Q: The target is molybdenum biosynthesis protein MoaD from Petrotoga: MKIKFFSLIKFDLNKDEVDYQLSGSKSVKEIIKLLDREFDNYFNRKLLKGGELKSGTIILLNGRNILHLQGLDTLVENKDEITIFPPSGGG

The starting nanobody is: QWQLVESGGGLVQAGGSLRLSCTASGFTVSSAITGWYRQTAGNEREWVAFILINGDIYYADSVKGRFTISRDNAKNTVYLQMNSLKPEDTAVYYCAAVAPSSSGWSWGQGTPVTVSS

Folding the sequences together gives this model.
């Protein structure tokens, strides 16, 4: 599965995407844990507050916003694509 | 509802320039991530350029140095200035927008661009 990064994430990580092989479905929350293992807990710090998405975060599953699906519990599979835009500022 | 209306497409010779415009209604362009995708026949849409809500700008590698995205908040319009056009830039160009509260990408109708050699 492909995960594309935009905004400060792309700059901070010096990467614009990663590709993970999944053996079945995982939740978006589980995908964030996989990312955090590779990137030293970066995504928890940037995207989450108290286990929930920070206001202003956009996570798209094949172009659809997960907040209009099942949020962090939304299931993804190996052929899916996730796009992440972090919050653009404090507030 | 959110609407995006593109204009400015057409036929141009290689090396030429075009400026695409996308006028938004139903939302303020500065409250959304806005930008451009393009699509060739038989392929998926590919991203070209984005302006983020904070104003940061990103380009696909294939267009860096040739294309410039900009935003005019007073006109609620996003532009794509395309210079040094190549035949491989031939595509239908779509304006796109997404915000934290939206259900996903919103799309314009598309504006065809043909670059002849």
């Amino acid at each position: 599965m492909k995960i594309k990064f935009f905004s400060l994430i792309k700059f901070d990580l010096n990467k614009d995407e990663v590709d993970y092989q999944l053996s079945g479905s995982k939740s978006v929350k589980e995908i964030i844990k996989l990312l955090d293992r590779e990137f030293d807990n970066y995504f928890n710090r940037k995207l989450l507050k108290g286990g929930e998405l920070k206001s202003g975060t956009i996570i798209l599953l094949n172009g659809r916003n997960i907040l209009h699906l099942q949020g962090l519990d939304t299931l993804v599979e190996n052929k899916d694509e996730i796009t992440i835009f972090p919050p653009s500022g404090g507030g | 509802q959110w609407q995006l209306v593109e204009s400015g497409g057409g036929l141009v010779q290689a090396g030429g320039s075009l400026r695409l415009s996308c006028t938004a209604s139903g939302f303020t362009v500065s409250s959304a991530i806005t930008g451009w995708y393009r699509q060739t026949a038989g392929n998926e849409r590919e991203w070209v350029a984005f302006i983020l809500i904070n104003g940061d700008i990103y380009y696909a590698d294939s267009v860096k140095g040739r294309f410039t995205i900009s935003r005019d908040n007073a006109k609620n319009t996003v532009y794509l200035q395309m210079n040094s056009l190549k035949p491989e830039d031939t595509a239908v160009y779509y304006c796109a927008a997404v915000a934290p509260s939206s259900s996903g990408w919103s799309w314009g109708q598309g504006t065809p661009v043909t670059v002849s050699s």

A: All structures and binding effects discussed here are computed predictions, not measurements.

Q: Numbering sequentially along each chain, nanobody Ser103 in CDR3 pairs backbones with target Asn65 and touches target His68. Characterise the effect of Ser103Leu.

A: Neutral: predicted binding is about the same, so the starting design stays. Leucine keeps both contacts, probably because a backbone bond asks little of the side chain.

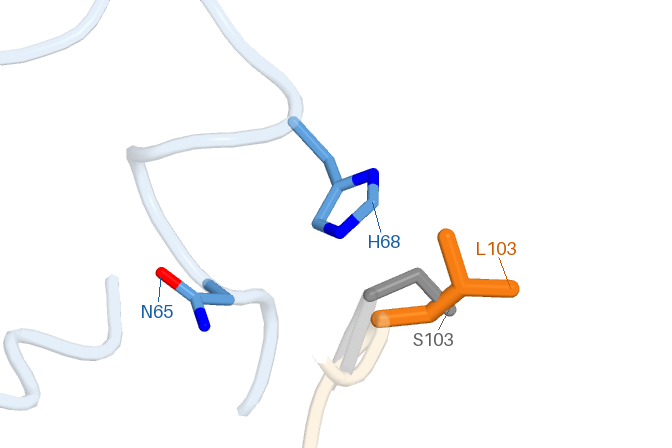
Ser103Leu beside target Asn65 and His68, with the old side chain gray, the new one orange and target residues blue. Each close-up shows one of several predicted models, with close polar atoms joined by dashes; the text counts only contacts that most of the models share.

Q: Asn54 in CDR2 rests against target Ser88. Is Asn54Gly a gain, loss or wash?

A: A predicted wash, and it is not kept. Glycine only grazes Ser88, suggesting that this contact contributes little.

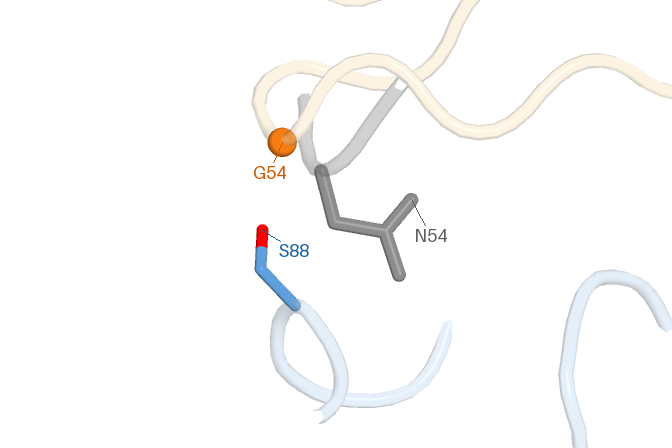
Asn54Gly beside target Ser88.

Q: Nanobody Tyr58 lies against target Ser7 and hydrogen-bonds to its backbone. Would Tyr58Asp, with Ser103Glu by target His68, leave binding unaffected?

A: No, predicted binding rises, making this the best design so far. Asp58 keeps the hydrogen bond, touches target Phe6 and forms a salt bridge with target Lys10, while Glu103 repeats serine's contacts. Nanobody Ile53 and Asp56 also reach target Ser88 and Ser7, respectively. The charge pair is a plausible cause, though neither substitution is tested alone.

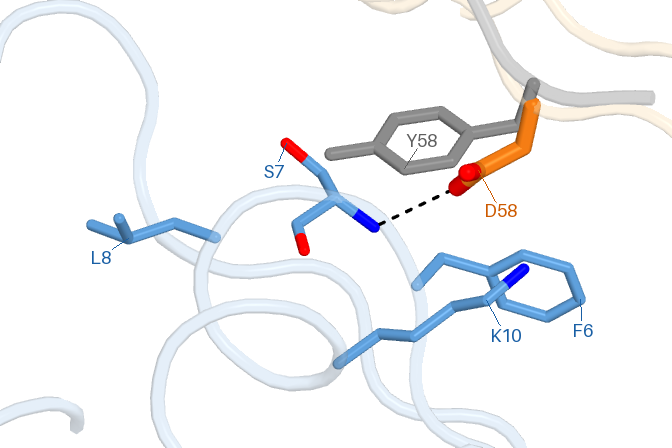
Tyr58Asp among target Phe6, Ser7, Leu8 and Lys10.

Q: Nanobody Leu52 contacts target Ser7 and Phe85, and Ile53 meets target Ser88. Characterise Leu52Glu with Ile53Arg.

A: Strongly unfavourable: predicted binding falls far below the best design so far. No reliable binding arrangement emerges, but a charge beside Phe85's nonpolar ring may be costly.

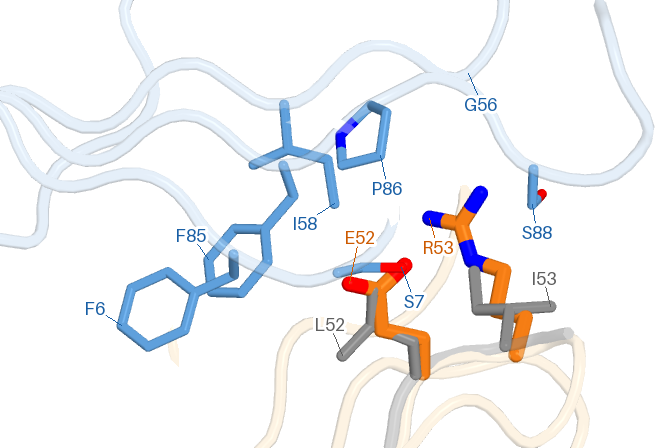
Leu52Glu and Ile53Arg overlaid on the earlier pose, near target Ser7, Phe85 and Ser88.

Q: Nanobody Ile33 touches target Ile58 and Phe85, while Glu103 contacts target Asn65 and His68. Ile33Leu with Glu103His: gain, loss or wash?

A: A predicted loss. His103 adds a hydrogen bond to His68, but Leu33 loses Ile58. Poorer hydrophobic packing may outweigh the new bond, though the effects cannot be separated.

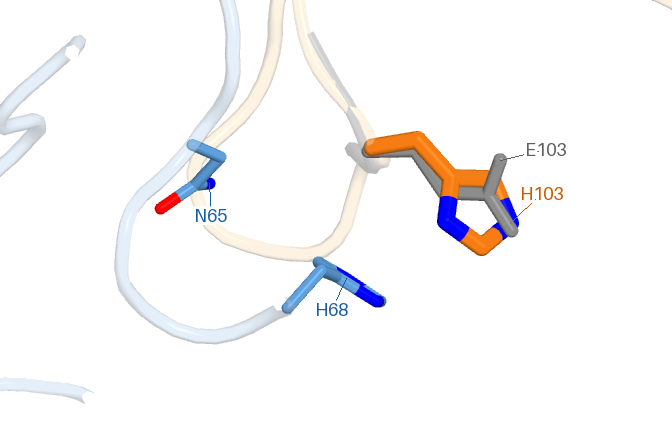
Glu103His beside target Asn65 and His68.

Q: Is it true that Leu52Tyr, where the nanobody's leucine meets target Ser7 and Phe85, leaves binding unaffected?

A: No, modelled binding rises, and this becomes the best design so far. Tyrosine keeps both contacts and hydrogen-bonds to Ser7's backbone, although a few neighbouring contacts disappear. An aromatic ring bearing a hydroxyl seems to suit this partly nonpolar, partly polar spot.

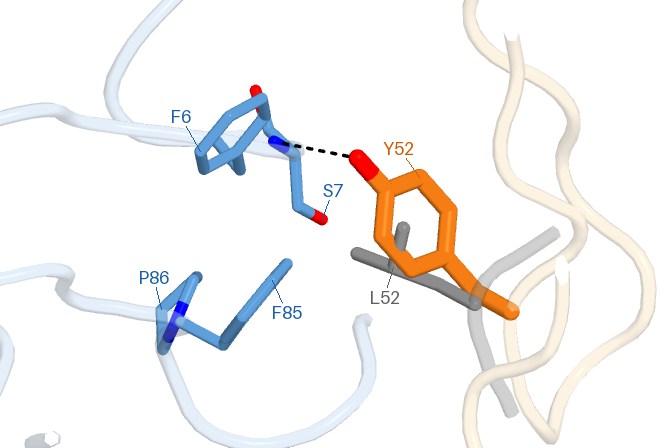
Leu52Tyr among target Phe6, Ser7, Phe85 and Pro86.

Q: Characterise replacing that tyrosine through Tyr52Glu, together with Ala99Thr, where nanobody Ala99 skims target Ile58 and Asn65.

A: Very unfavourable: predicted binding suffers greatly. Glu52 still touches target Ser7 and Phe85 but lacks the hydrogen bond, and Thr99 adds no contact. Trading a ring for a charge is a likely contributor.

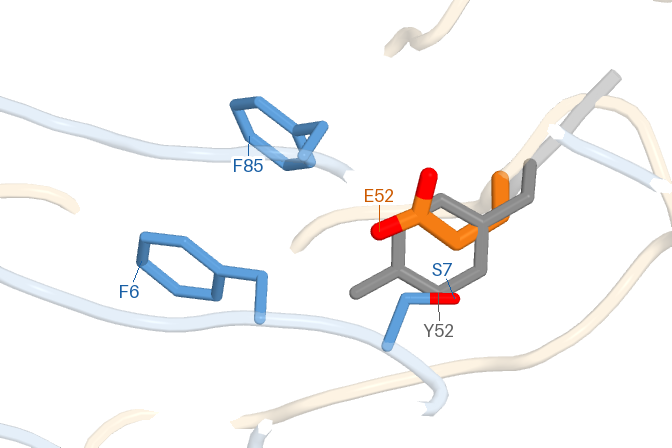
Tyr52Glu beside target Phe6, Ser7 and Phe85.

Q: Nanobody Gly104 only brushes target Leu60, Gly63, Arg64 and Asn65. Quick check on Gly104Ser: gain, loss or wash?

A: A large predicted loss. Serine meets Arg64, while nanobody Val98 loses target Ile58 and Leu60. The loop may need glycine's small size or flexibility to seat properly.

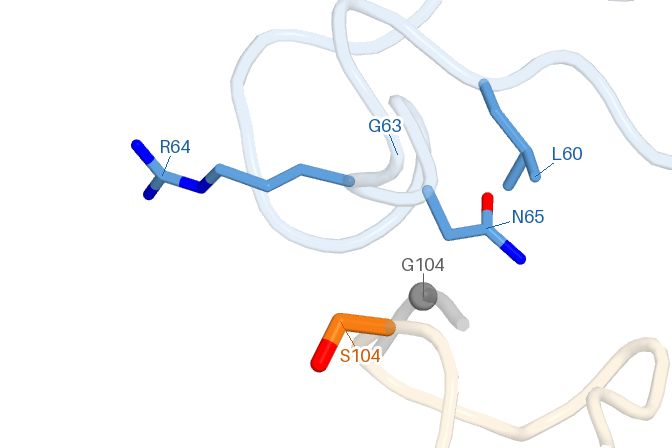
Gly104Ser among target Leu60, Gly63, Arg64 and Asn65.

Q: Nanobody Trp105 lies against target Leu60, Gly63 and Phe85, pairing backbones with Gly63. Would Trp105Ser leave binding unaffected?

A: No, predicted binding drops sharply, with no convincing complex. Serine is presumably too small and polar to cover the hydrophobic patch beneath tryptophan.

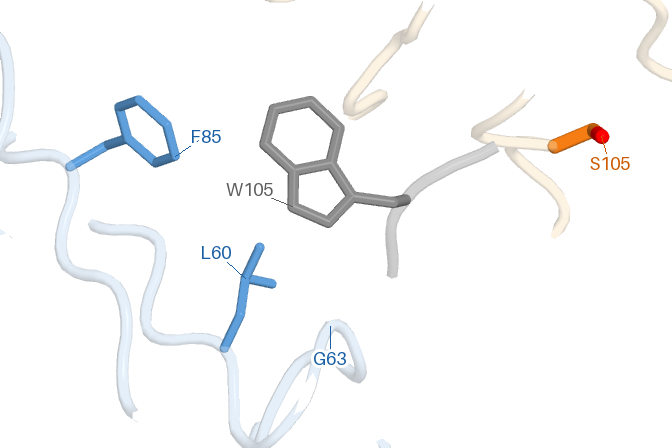
Trp105Ser overlaid on the earlier pose, with target Leu60, Gly63 and Phe85.

Q: Nanobody Asn54 now grazes target Ser88 and Gly89, and Asp58 pairs with target Lys10. Characterise Asn54Arg with Asp58Ser.

A: Strongly unfavourable in the prediction. Arg54 leans on Ser88 and Ser58 hydrogen-bonds to the backbone of target Ser7, but the salt bridge is gone. That loss may explain the result, although arginine could also contribute.

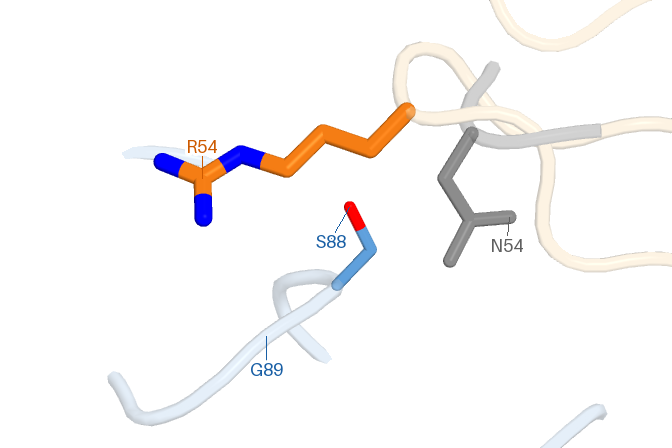
Asn54Arg beside target Ser88 and Gly89.

Q: Glu103Asp shortens the nanobody residue contacting target Asn65 and His68. Gain, loss or wash?

A: A computed wash, so Glu103 stays. Aspartate holds the same contacts, again suggesting that the backbone matters most here.

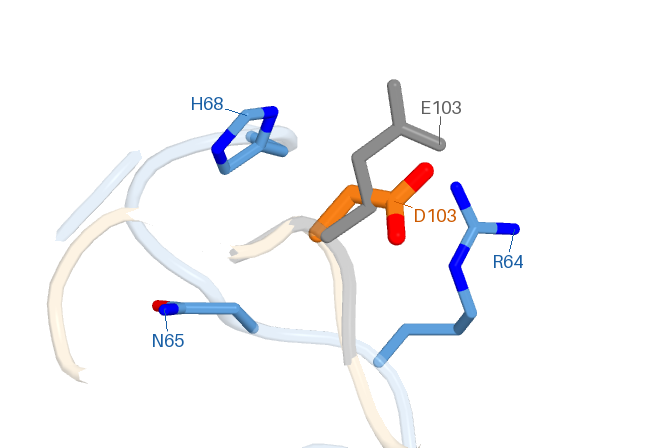
Glu103Asp beside target Arg64, Asn65 and His68.

Q: Tyr52Asp and Trp105Met replace two nanobody rings that touch target Phe85. Is binding unaffected?

A: No, it is predicted to drop. Asp52 merely grazes target Ser88, while Met105 keeps target Leu60 and the backbone bond to target Gly63. Neither reaches Phe85, which probably accounts for the decline.

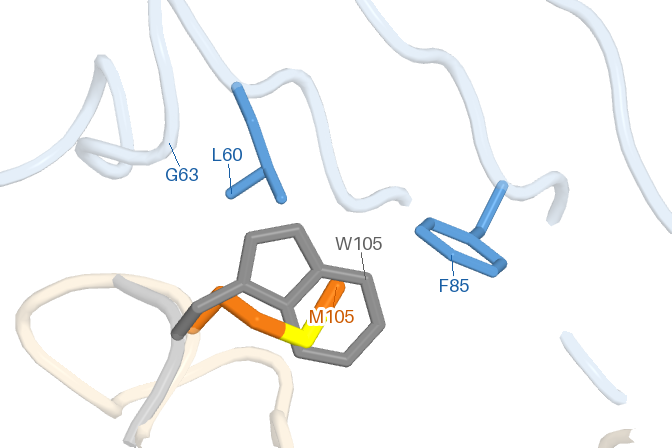
Trp105Met beside target Leu60, Gly63 and Phe85.

Q: Characterise Gly104Trp with Trp105Thr, where the nanobody's glycine skims target Arg64 and its tryptophan covers target Leu60 and Phe85.

A: Very unfavourable: predicted binding suffers badly, and the nanobody has no dependable placement. Moving the ring one position earlier may both crowd the loop and uncover the hydrophobic patch.

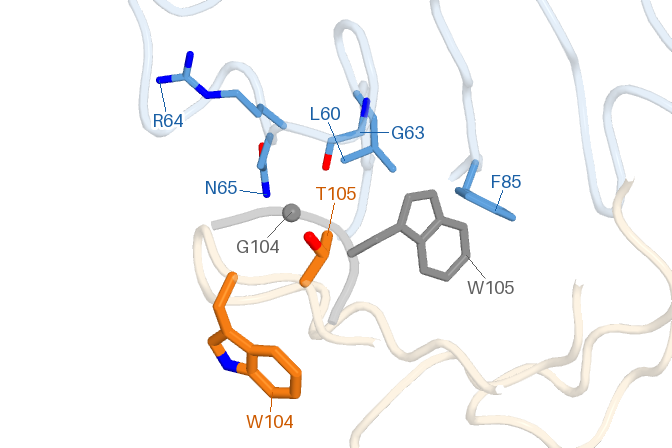
Gly104Trp and Trp105Thr overlaid on the earlier pose, near target Leu60, Arg64 and Phe85.

Q: With nanobody Tyr52 on target Ser7 and Phe85, and Ala99 just reaching target Ile58 and Asn65, is Tyr52Asp plus Ala99Ser a gain, loss or wash?

A: A predicted loss. Ser99 gains a backbone hydrogen bond with Asn65, but Asp52 gives up tyrosine's contacts, which likely matter more.

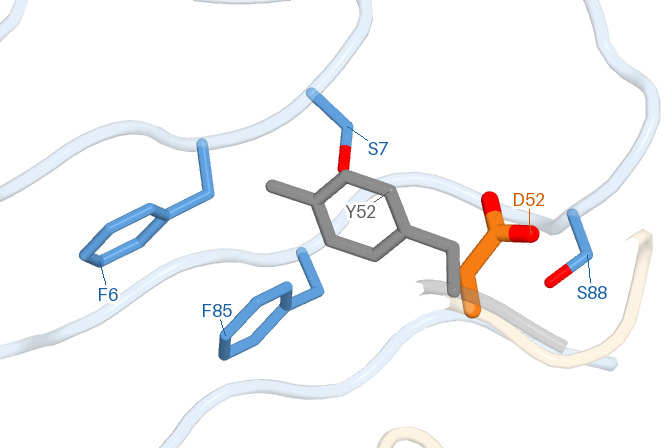
Tyr52Asp among target Phe6, Ser7, Phe85 and Ser88.

Q: Would Ala99Phe, at that same lightly contacting alanine, and Glu103Asn, by target Asn65 and His68, leave binding unaffected?

A: No, predicted binding falls steeply, and this candidate yields no trustworthy pose. Since nanobody position 103 tolerates several side chains, crowding by phenylalanine is the likelier, unproven cause.

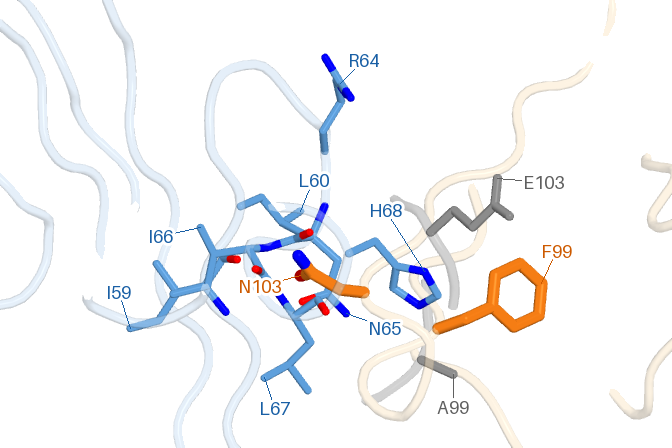
Ala99Phe and Glu103Asn overlaid on the earlier pose, near target Leu60, Asn65 and His68.

Q: Nanobody Phe50 sits against target Phe6 and Phe85, while Tyr59 scarcely reaches target Lys10. Characterise Phe50Glu with Tyr59Trp.

A: Strongly unfavourable for predicted binding, with no credible arrangement to inspect. A charge within that aromatic cluster is probably costly, though the bulkier Trp59 may share the blame.

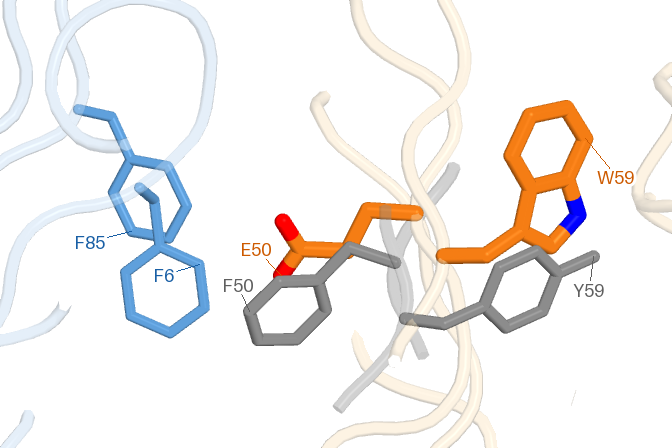
Phe50Glu and Tyr59Trp with target Phe6 and Phe85.

Q: Nanobody Ile57 has no lasting target contact, and Tyr59 only brushes target Lys10. Ile57Thr with Tyr59Lys: gain, loss or wash?

A: A predicted gain, and both substitutions are kept. Thr57 still makes no steady contact, and Lys59 only grazes Lys10. A like-charge approach between nanobody Glu44 and target Glu81 disappears, but the local contacts do not explain the improvement.

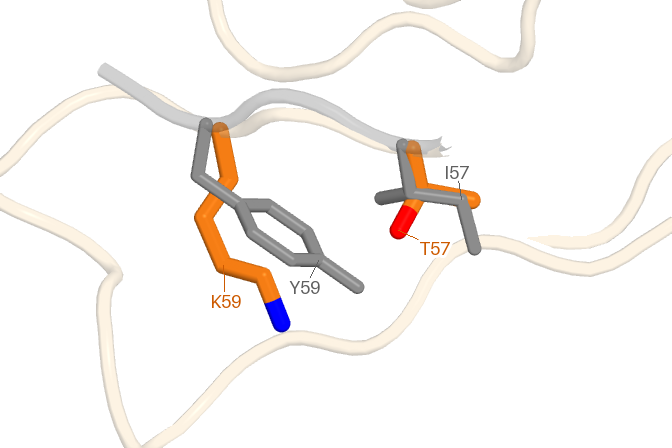
Ile57Thr and Tyr59Lys, with no target residue close enough to draw.

Q: Which candidate is best overall?

A: The one carrying Leu52Tyr, Ile57Thr, Tyr58Asp, Tyr59Lys and Ser103Glu. It has a confidently modelled interface and is predicted to bind far better than the start: QWQLVESGGGLVQAGGSLRLSCTASGFTVSSAITGWYRQTAGNEREWVAFIYINGDTDKADSVKGRFTISRDNAKNTVYLQMNSLKPEDTAVYYCAAVAPSSEGWSWGQGTPVTVSS

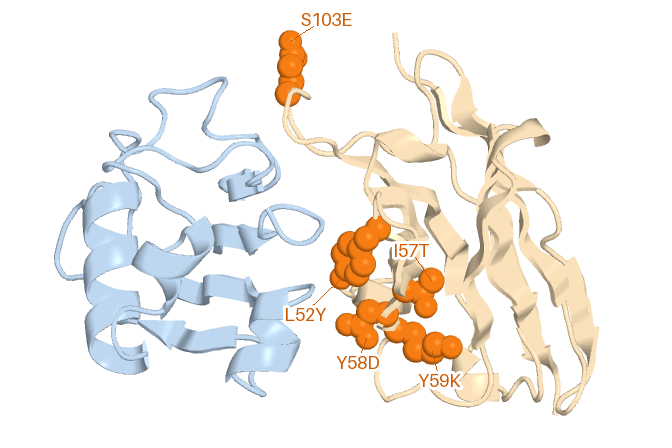
The final complex, with the target pale blue, the nanobody pale orange and side chains that differ from the start as orange spheres.

Q: What does this target want from a binder?

A: The predictions favour hydrophobic cover for target Phe6, Ile58, Leu60 and Phe85, supplied by the nanobody's aromatic Trp47, Phe50, Tyr52 and Trp105, alongside Ile33, Val98 and Pro100. Tyrosine at 52 also hydrogen-bonds to target Ser7, and an acidic side chain at nanobody position 58 complements target Lys10.

They also favour a CDR3 that makes backbone hydrogen bonds with target Gly63, Asn65 and His68. In that loop, this means glycine at 104 and probably a small residue at 99, while 103 is more permissive. They argue against acidic side chains at nanobody positions 50 and 52, added bulk at 104 and smaller replacements for Trp105.